The target is a DUF1573 domain-containing protein from Bacteroidota.

Target sequence: MKKTLSSLILALTFSIVTFAQAGPSFRFKESNNSFDFGTVKEGPDAIHVFEFTNTGDQPILIQTAESSCGCTTPDWPKAPILPGKTGKITVKYNTANRVGPINKSIYIKSNASRTPVELKITGNVVK

Starting nanobody, numbered sequentially along the chain: QVQLVESGGGLVQAGGSLRLSCAASGFTFSYYAMAWFRRAPGKEREFVAAIITSNGYTFYTDSVKGRFTISRDHAKNTVSLQMNSLRPEDTAVYYCAAYAMGPGGPVANIYWGQGTRVTVSA

This is the structural model for those sequences.
Amino acid sequence: MKKTLSSLILALTFSIVTFAQAGPSFRFKESNNSFDFGTVKEGPDAIHVFEFTNTGDQPILIQTAESSCGCTTPDWPKAPILPGKTGKITVKYNTANRVGPINKSIYIKSNASRTPVELKITGNVVK
Amino acid sequence: QVQLVESGGGLVQAGGSLRLSCAASGFTFSYYAMAWFRRAPGKEREFVAAIITSNGYTFYTDSVKGRFTISRDHAKNTVSLQMNSLRPEDTAVYYCAAYAMGPGGPVANIYWGQGTRVTVSA
């Protein structure tokens, strides 16, 4: 006797579906999009590279990266960052004549969001 | 079938101007970002400029800001690159590219034109 098992297959593919983000999407390595230089000596520039992945399903295009003051110089990728690919935003803080706390923001204007993404740098410059 | 056809390349003296054009067909123009890339002899292809066709936002590599202007024409499904104050360093084959902006998989579709040659003489 052949018995058909066709009624059990009905249940179901409750597939765990992991979706890419709709649209372009940044994911930075740094917690809270922030980096702490800790204590650094006055003189050499303090430099950090924020690395991100495009976790979305569209290219990221970065229009500009702007800092809160001239003490901080951002550099960003000019070409589109494809889905699943990484990009790097380099941030340079000029420590000359700036003994004391670092607390600065970098604003990334892109097609990934209506408001700029904020990156933060913290630290303390000593002699 | 997506097709991109570049035109407007040529020979020009330093300080001169050229306007490149890219005619796009086979897709809904407003669903794409359009871009220009270039390849100088012996070098890798590099990004020049892009425009999101739906909102008109533009993007430029640093070396061309203030000299090159990318624009779009929805009626003609074309993207243009106005190149002013040309330098010998701008000598390259210029390629039109189209990037899918709709929901996709983990790999975006990129379509490329055949290129148009620009030569800037000293």
């Amino acid at each position: 006797m052949k018995k058909t098992l066709s009624s059990l297959i009905l249940a179901l593919t409750f597939s765990i579906v992991t979706f890419a983000q709709a649209g372009p999407s940044f994911r930075f390595k740094e917690s809270n999009n922030s980096f702490d230089f800790g204590t650094v000596k006055e003189g050499p520039d303090a430099i950090h590279v924020f690395e991100f992945t495009n976790t979305g399903d569209q290219p990221i295009l970065i229009q500009t990266a702007e800092s809160s003051c001239g003490c901080t110089t951002p550099d960003w990728p000019k070409a589109p960052i494809l889905p699943g690919k990484t990009g790097k935003i380099t941030v340079k803080y000029n420590t000359a004549n700036r003994v004391g706390p670092i607390n600065k923001s970098i604003y990334i204007k892109s097609n990934a969001s209506r408001t700029p993404v904020e990156l933060k740098i913290t630290g303390n410059v000593v002699k | 079938q997506v097709q991109l056809v570049e035109s407007g390349g040529g020979l020009v003296q330093a300080g001169g101007s050229l306007r490149l054009s890219c005619a796009a067909s086979g897709f809904t123009f407003s669903y794409y970002a359009m871009a220009w890339f270039r390849r100088a002899p012996g070098k890798e292809r590099e990004f020049v400029a892009a425009i999101i066709t739906s909102n008109g936002y533009t993007f430029y590599t640093d070396s061309v800001k203030g000299r090159f202007t990318i624009s779009r024409d929805h009626a003609k499904n074309t993207v243009s690159l106005q190149m002013n104050s040309l330098r010998p360093e701008d000598t390259a084959v210029y390629y039109c590219a189209a990037y899918a902006m709709g929901p996709g998989g983990p790999v975006a579709n990129i379509y490329w034109g055949q290129g148009t040659r620009v030569t800037v003489s000293a």

All structures and binding effects described here were computed, not measured.

## Trial 1: Ala108→Phe

With Ala108→Phe in place, the target was predicted to be engaged worse than by the starting design, which remained the running best. Ala108, in the binder's CDR3, had no steady target contact, and the variant could not be placed confidently. The ring may have lacked room.

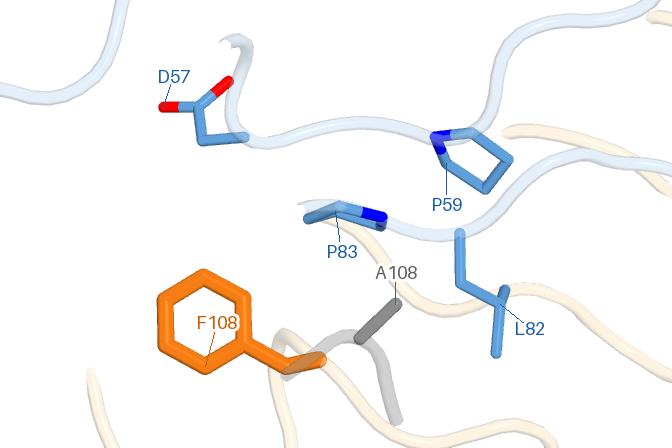
Ala108→Phe near target Asp57, Pro59, Leu82 and Pro83, with the old side chain gray, the new one orange and target residues blue. These views use one predicted model apiece and draw its polar contacts as dashes; the text counts only contacts that most of the models share.

## Trial 2: Gly102→Leu

Introducing Gly102→Leu gave a decline in predicted binding. This CDR3 glycine only grazed target Asp57 and Gln58, and leucine left the pose uncertain. The loop perhaps needed glycine's small size or backbone freedom.

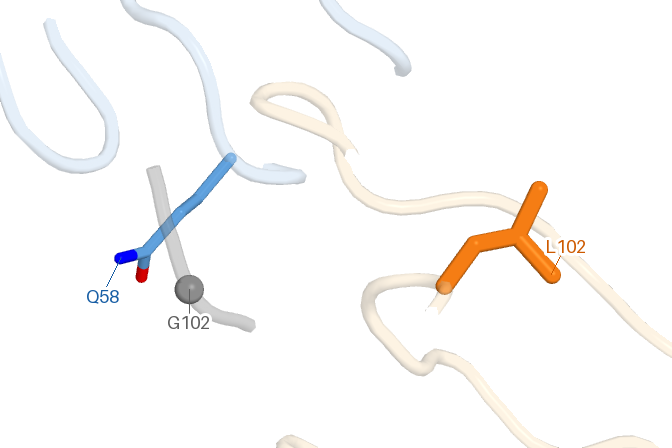
Gly102→Leu beside target Gln58.

## Trial 3: Tyr99→Asn

As a result of Tyr99→Asn, computed affinity decreased sharply. The CDR3 tyrosine had rested against target Pro59, Pro80 and Leu82, while asparagine yielded no reliable pose. Aromatic rings pack well on proline and leucine, and a short polar amide probably could not cover this nonpolar patch.

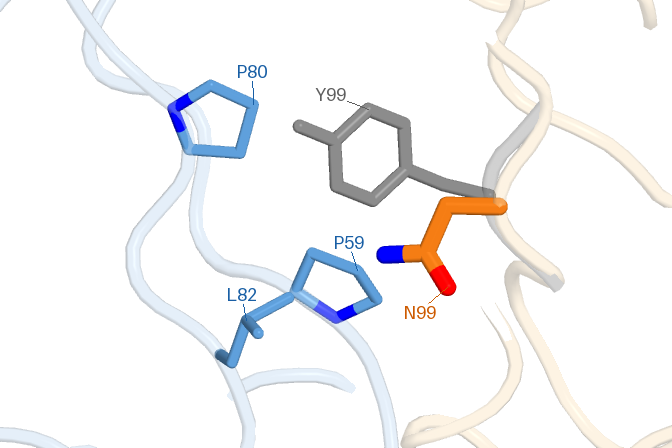
Tyr99→Asn with target Pro59, Pro80 and Leu82.

## Trial 4: Gly105→Ser

Gly105→Ser was predicted to strengthen binding greatly, and the variant became the running best. In CDR3, glycine had brushed target Pro83, and serine only brushed target Asp57. Elsewhere, binder Thr58 gained a backbone hydrogen bond to target Gln63. Serine's own contact explained little, so it may have acted indirectly by restricting the loop's shape.

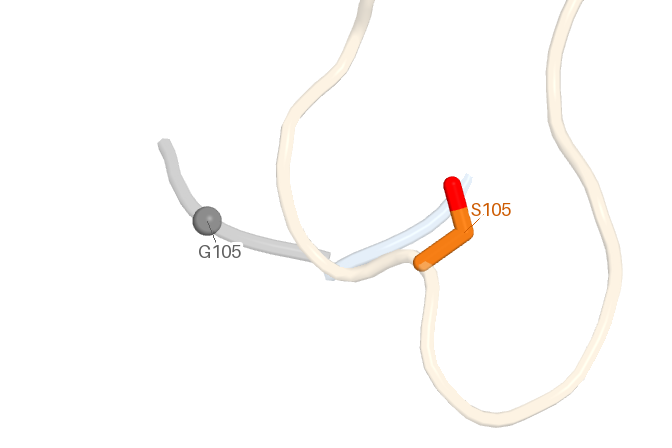
Gly105→Ser in close-up.

## Trial 5: Tyr99→Phe

With Tyr99→Phe added to the Ser105 design, modelled engagement was worse than for the running best. The ring kept target Pro59 and Pro80 but traded Leu82 for Leu61 as the pose shifted. Binder Met101 replaced Ile52 against target Asn111, and the backbone hydrogen bonds from binder Thr58 to target Gln63 and binder Met101 to target Gln58 disappeared. Tyrosine's hydroxyl may have helped seat the ring.

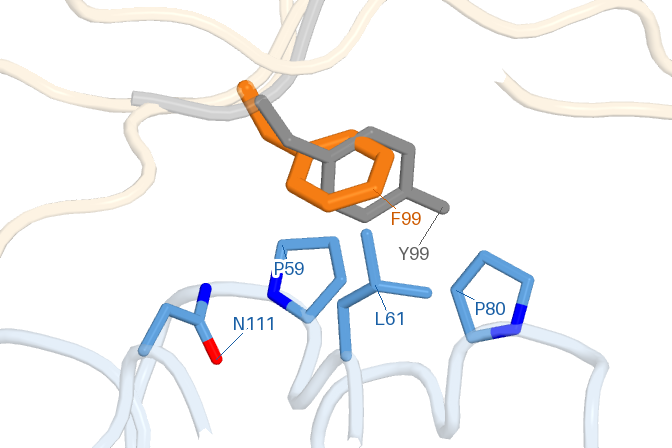
Tyr99→Phe with target Pro59, Leu61, Pro80 and Asn111.

## Trial 6: Gly102→Tyr

Introducing Gly102→Tyr brought a steep decline in predicted binding. Where glycine had skimmed target Gln58, tyrosine lay against target Ser113 and Arg114 and formed a backbone-to-backbone hydrogen bond with Asn111. The shifted pose added packing elsewhere, but separated binder Phe47 from target Lys78 and binder Ile52 from target Asn111, and broke the binder's Thr58 hydrogen bond. As with leucine, a large side chain seemed unsuited to this position, despite the new contacts.

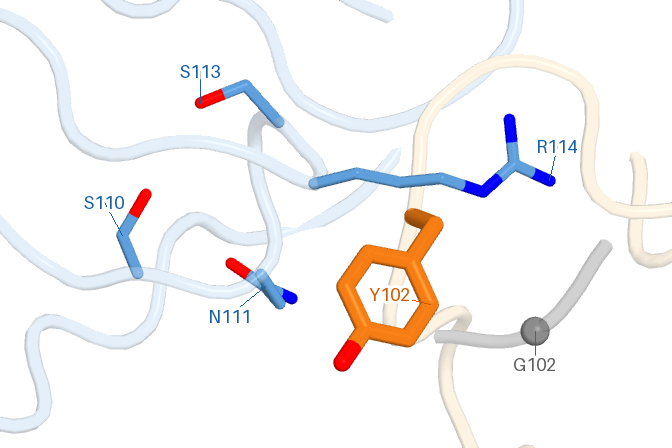
Gly102→Tyr with target Ser110, Asn111, Ser113 and Arg114.

## Trial 7: Thr58→Asn

As a result of Thr58→Asn, expected affinity fell substantially. This CDR2 residue lost its backbone hydrogen bond to target Gln63 and retained only a glancing contact. Side chains influence backbone geometry, and the β-branched threonine may have held the main chain in position.

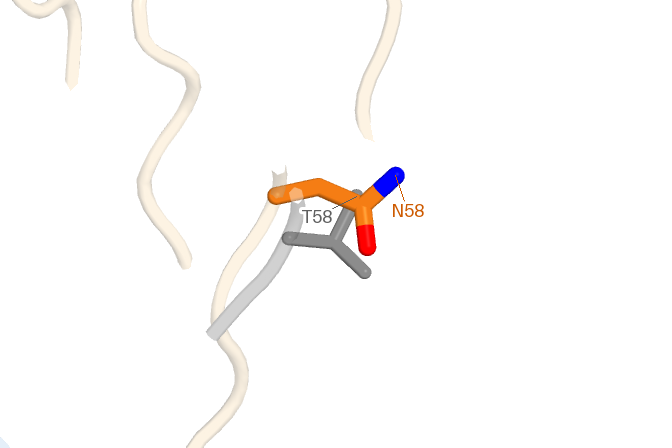
Thr58→Asn in close-up.

## Trial 8: Thr58→Tyr

In the computational screen, Thr58→Tyr was predicted to weaken binding greatly. Threonine's backbone had bonded to target Gln63, whereas the tyrosine variant had no dependable pose. Together with asparagine, this suggested that a polar group alone could not replace threonine's shape.

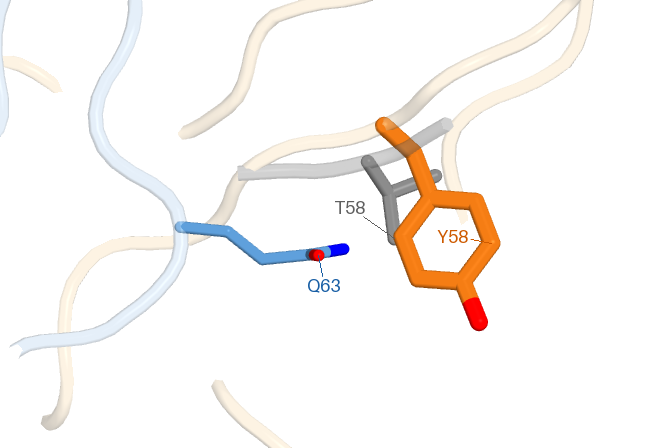
Thr58→Tyr beside target Gln63.

## Trial 9: Met101→Ile

With Met101→Ile in place, predicted engagement was far worse than for the running best. Like methionine, isoleucine at this CDR3 position met target Pro59 and made a backbone hydrogen bond to target Gln58. Binder Gly102 gained a backbone bond to that glutamine, while binder Thr58 lost its bond to target Gln63. This exchange did not readily explain so large a drop.

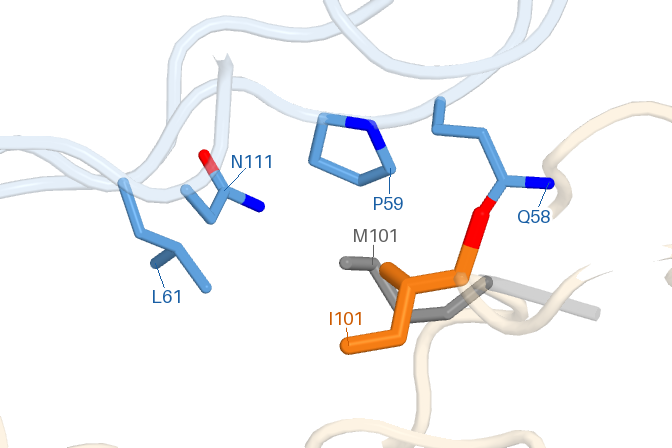
Met101→Ile with target Gln58, Pro59, Leu61 and Asn111.

## Trial 10: Met101→Asp

Introducing Met101→Asp produced a large decline in computed binding. Methionine had leaned on target Pro59, and no convincing pose emerged with aspartate. Placing a charge against a nonpolar ring probably cost hydration without adequate return.

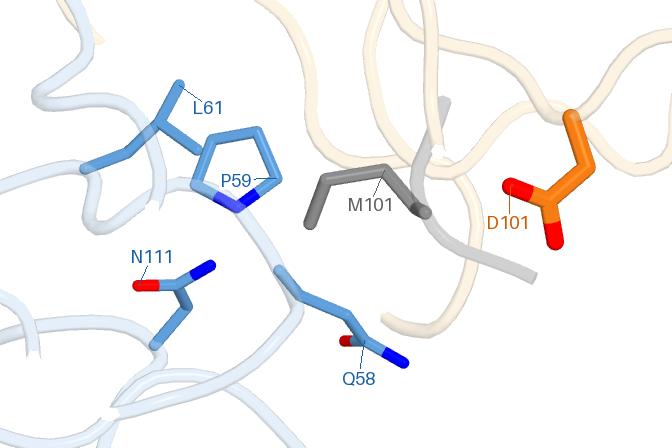
Met101→Asp with target Gln58, Pro59, Leu61 and Asn111.

## Trial 11: Tyr31→Asn

As a result of Tyr31→Asn, predicted affinity increased, and the substitution joined Ser105 in the running best. Neither residue at this CDR1 position touched the target consistently, so the contacts left the gain unexplained.

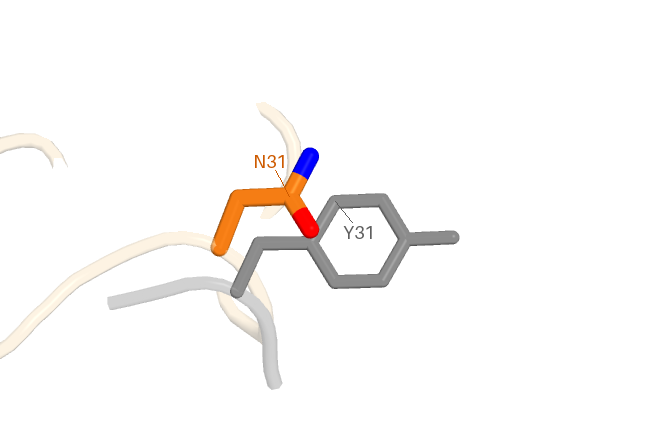
Tyr31→Asn in close-up.

## Trial 12: Tyr99→Phe

Tried with Asn31 now present, Tyr99→Phe was predicted to weaken binding greatly. Phenylalanine preserved the packing against target Pro59, Pro80 and Leu82, yet binder Thr58 again lost its hydrogen bond to target Gln63. The hydroxyl thus seemed to matter in both backgrounds, although it had no evident bonding partner on the target.

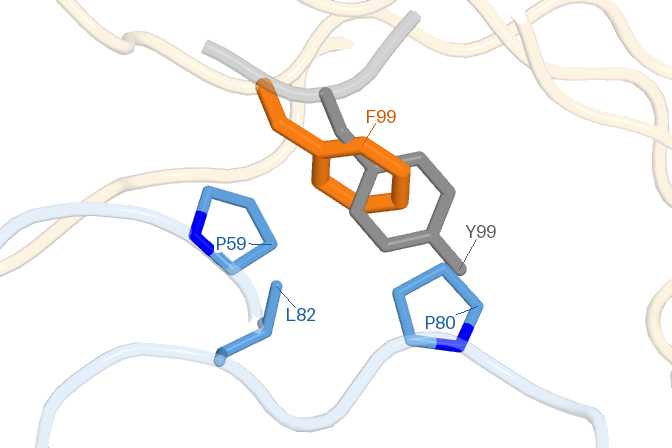
Tyr99→Phe with target Pro59, Pro80 and Leu82.

## Trial 13: Met101→Trp

With Met101→Trp in place, the modelled binder engaged the target far worse than the running best did. Methionine's contacts with target Gln58 and Pro59 gave way to an unresolved pose. Since branched, charged and bulky replacements had all fared poorly, the site probably suited a slender, flexible, nonpolar chain.

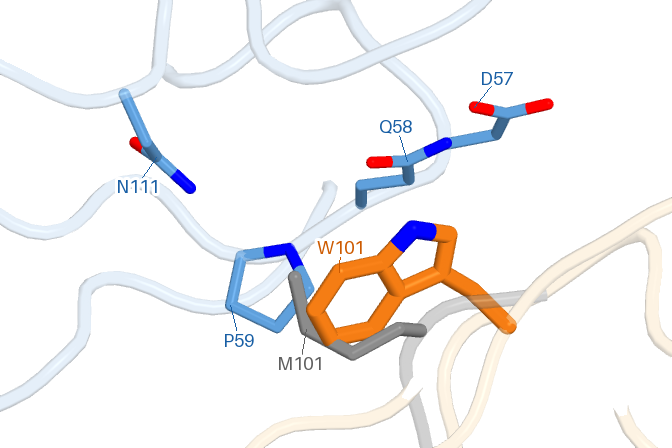
Met101→Trp with target Asp57, Gln58, Pro59 and Asn111.

## Trial 14: Ala108→Pro

Introducing Ala108→Pro led to a decline in expected binding. Neither residue made lasting contact with the target, leaving the cause unclear. Proline restricts the backbone and removes its amide hydrogen, either of which might have disturbed CDR3.

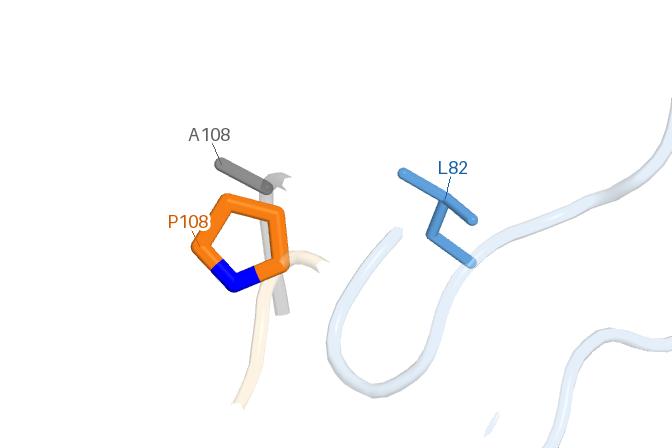
Ala108→Pro near target Leu82.

## Trial 15: Ile52→Glu

As a result of Ile52→Glu, computed affinity increased, and the substitution was carried into the running best. In CDR2, isoleucine had contacted target Leu61 and Asn111. Glutamate kept only Leu61, presumably through its nonpolar stem.

The pose shifted, bringing binder Tyr32 onto target Gln58 and Pro59, and binder Ala50 onto target Pro80. The binder lost its Thr58 and Met101 backbone hydrogen bonds, along with the salt bridge from its Asp62 to target Lys78. The new packing may have outweighed these losses.

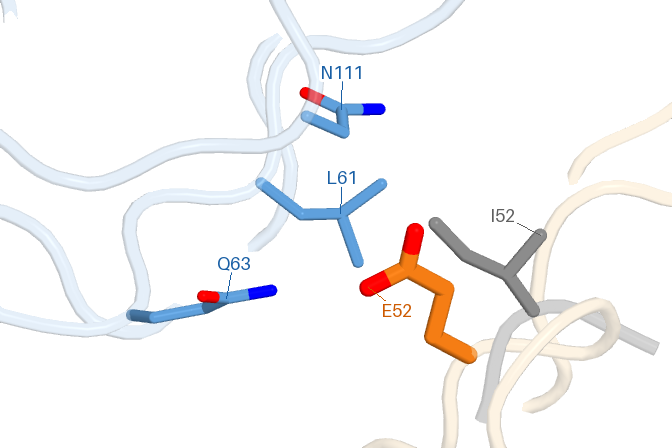
Ile52→Glu with target Leu61, Gln63 and Asn111.

## Trial 16: Tyr57→Asn

Tyr57→Asn was predicted to weaken binding severely and was not kept. The CDR2 tyrosine had lain against target Gln63, whereas asparagine, in a different pose, scarcely reached target Leu82. The broad ring had probably helped fix the binder's orientation.

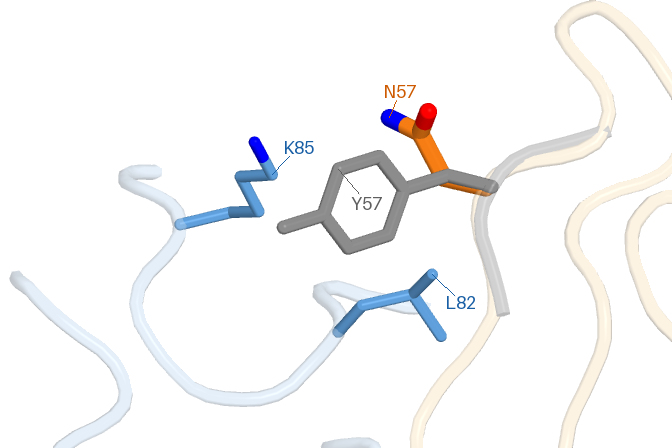
Tyr57→Asn with target Leu82 and Lys85.

## What the predictions favored

The best design overall combined Tyr31→Asn, Ile52→Glu and Gly105→Ser. It was predicted to bind far better than the starting design, with a confidently modelled interface.

Final sequence: QVQLVESGGGLVQAGGSLRLSCAASGFTFSNYAMAWFRRAPGKEREFVAAIETSNGYTFYTDSVKGRFTISRDHAKNTVSLQMNSLRPEDTAVYYCAAYAMGPGSPVANIYWGQGTRVTVSA

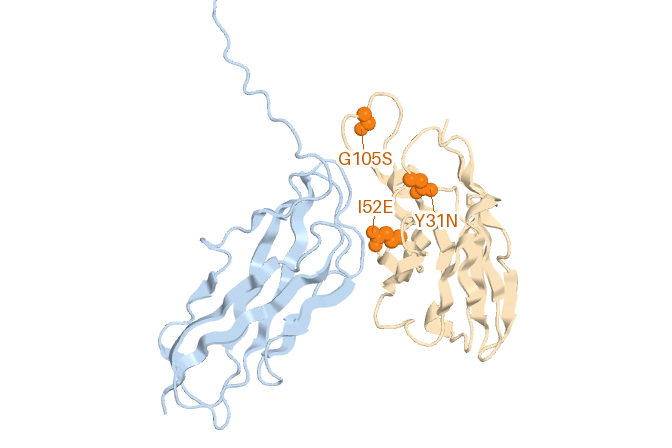
The final complex, with the target pale blue, the binder pale orange and the side chains changed from the start as orange spheres.

The predictions favored aromatic and nonpolar side chains over the target's proline-rich loops. Binder Tyr99 covered target Pro59, Pro80 and Leu82, supported by binder Tyr32, Ala50 and Ile110. The binder's framework Phe47 lay along target Lys78 to Pro80, its Phe59 along target Leu61 to Gln63, and its Tyr57 on Gln63. Binder Met101 and Val107 met target Asp57, whose backbone hydrogen-bonded to that of binder Ala108.

Among the residues tried in the binder, the models preferred tyrosine at 57 and 99, threonine at 58, flexible methionine at 101, glycine at 102 and alanine at 108, together with polar Asn31, Glu52 and Ser105. They argued against removing either tyrosine ring or the Tyr99 hydroxyl, adding bulk at 102 or 108, placing proline at 108, and putting branching, negative charge or a large ring at 101.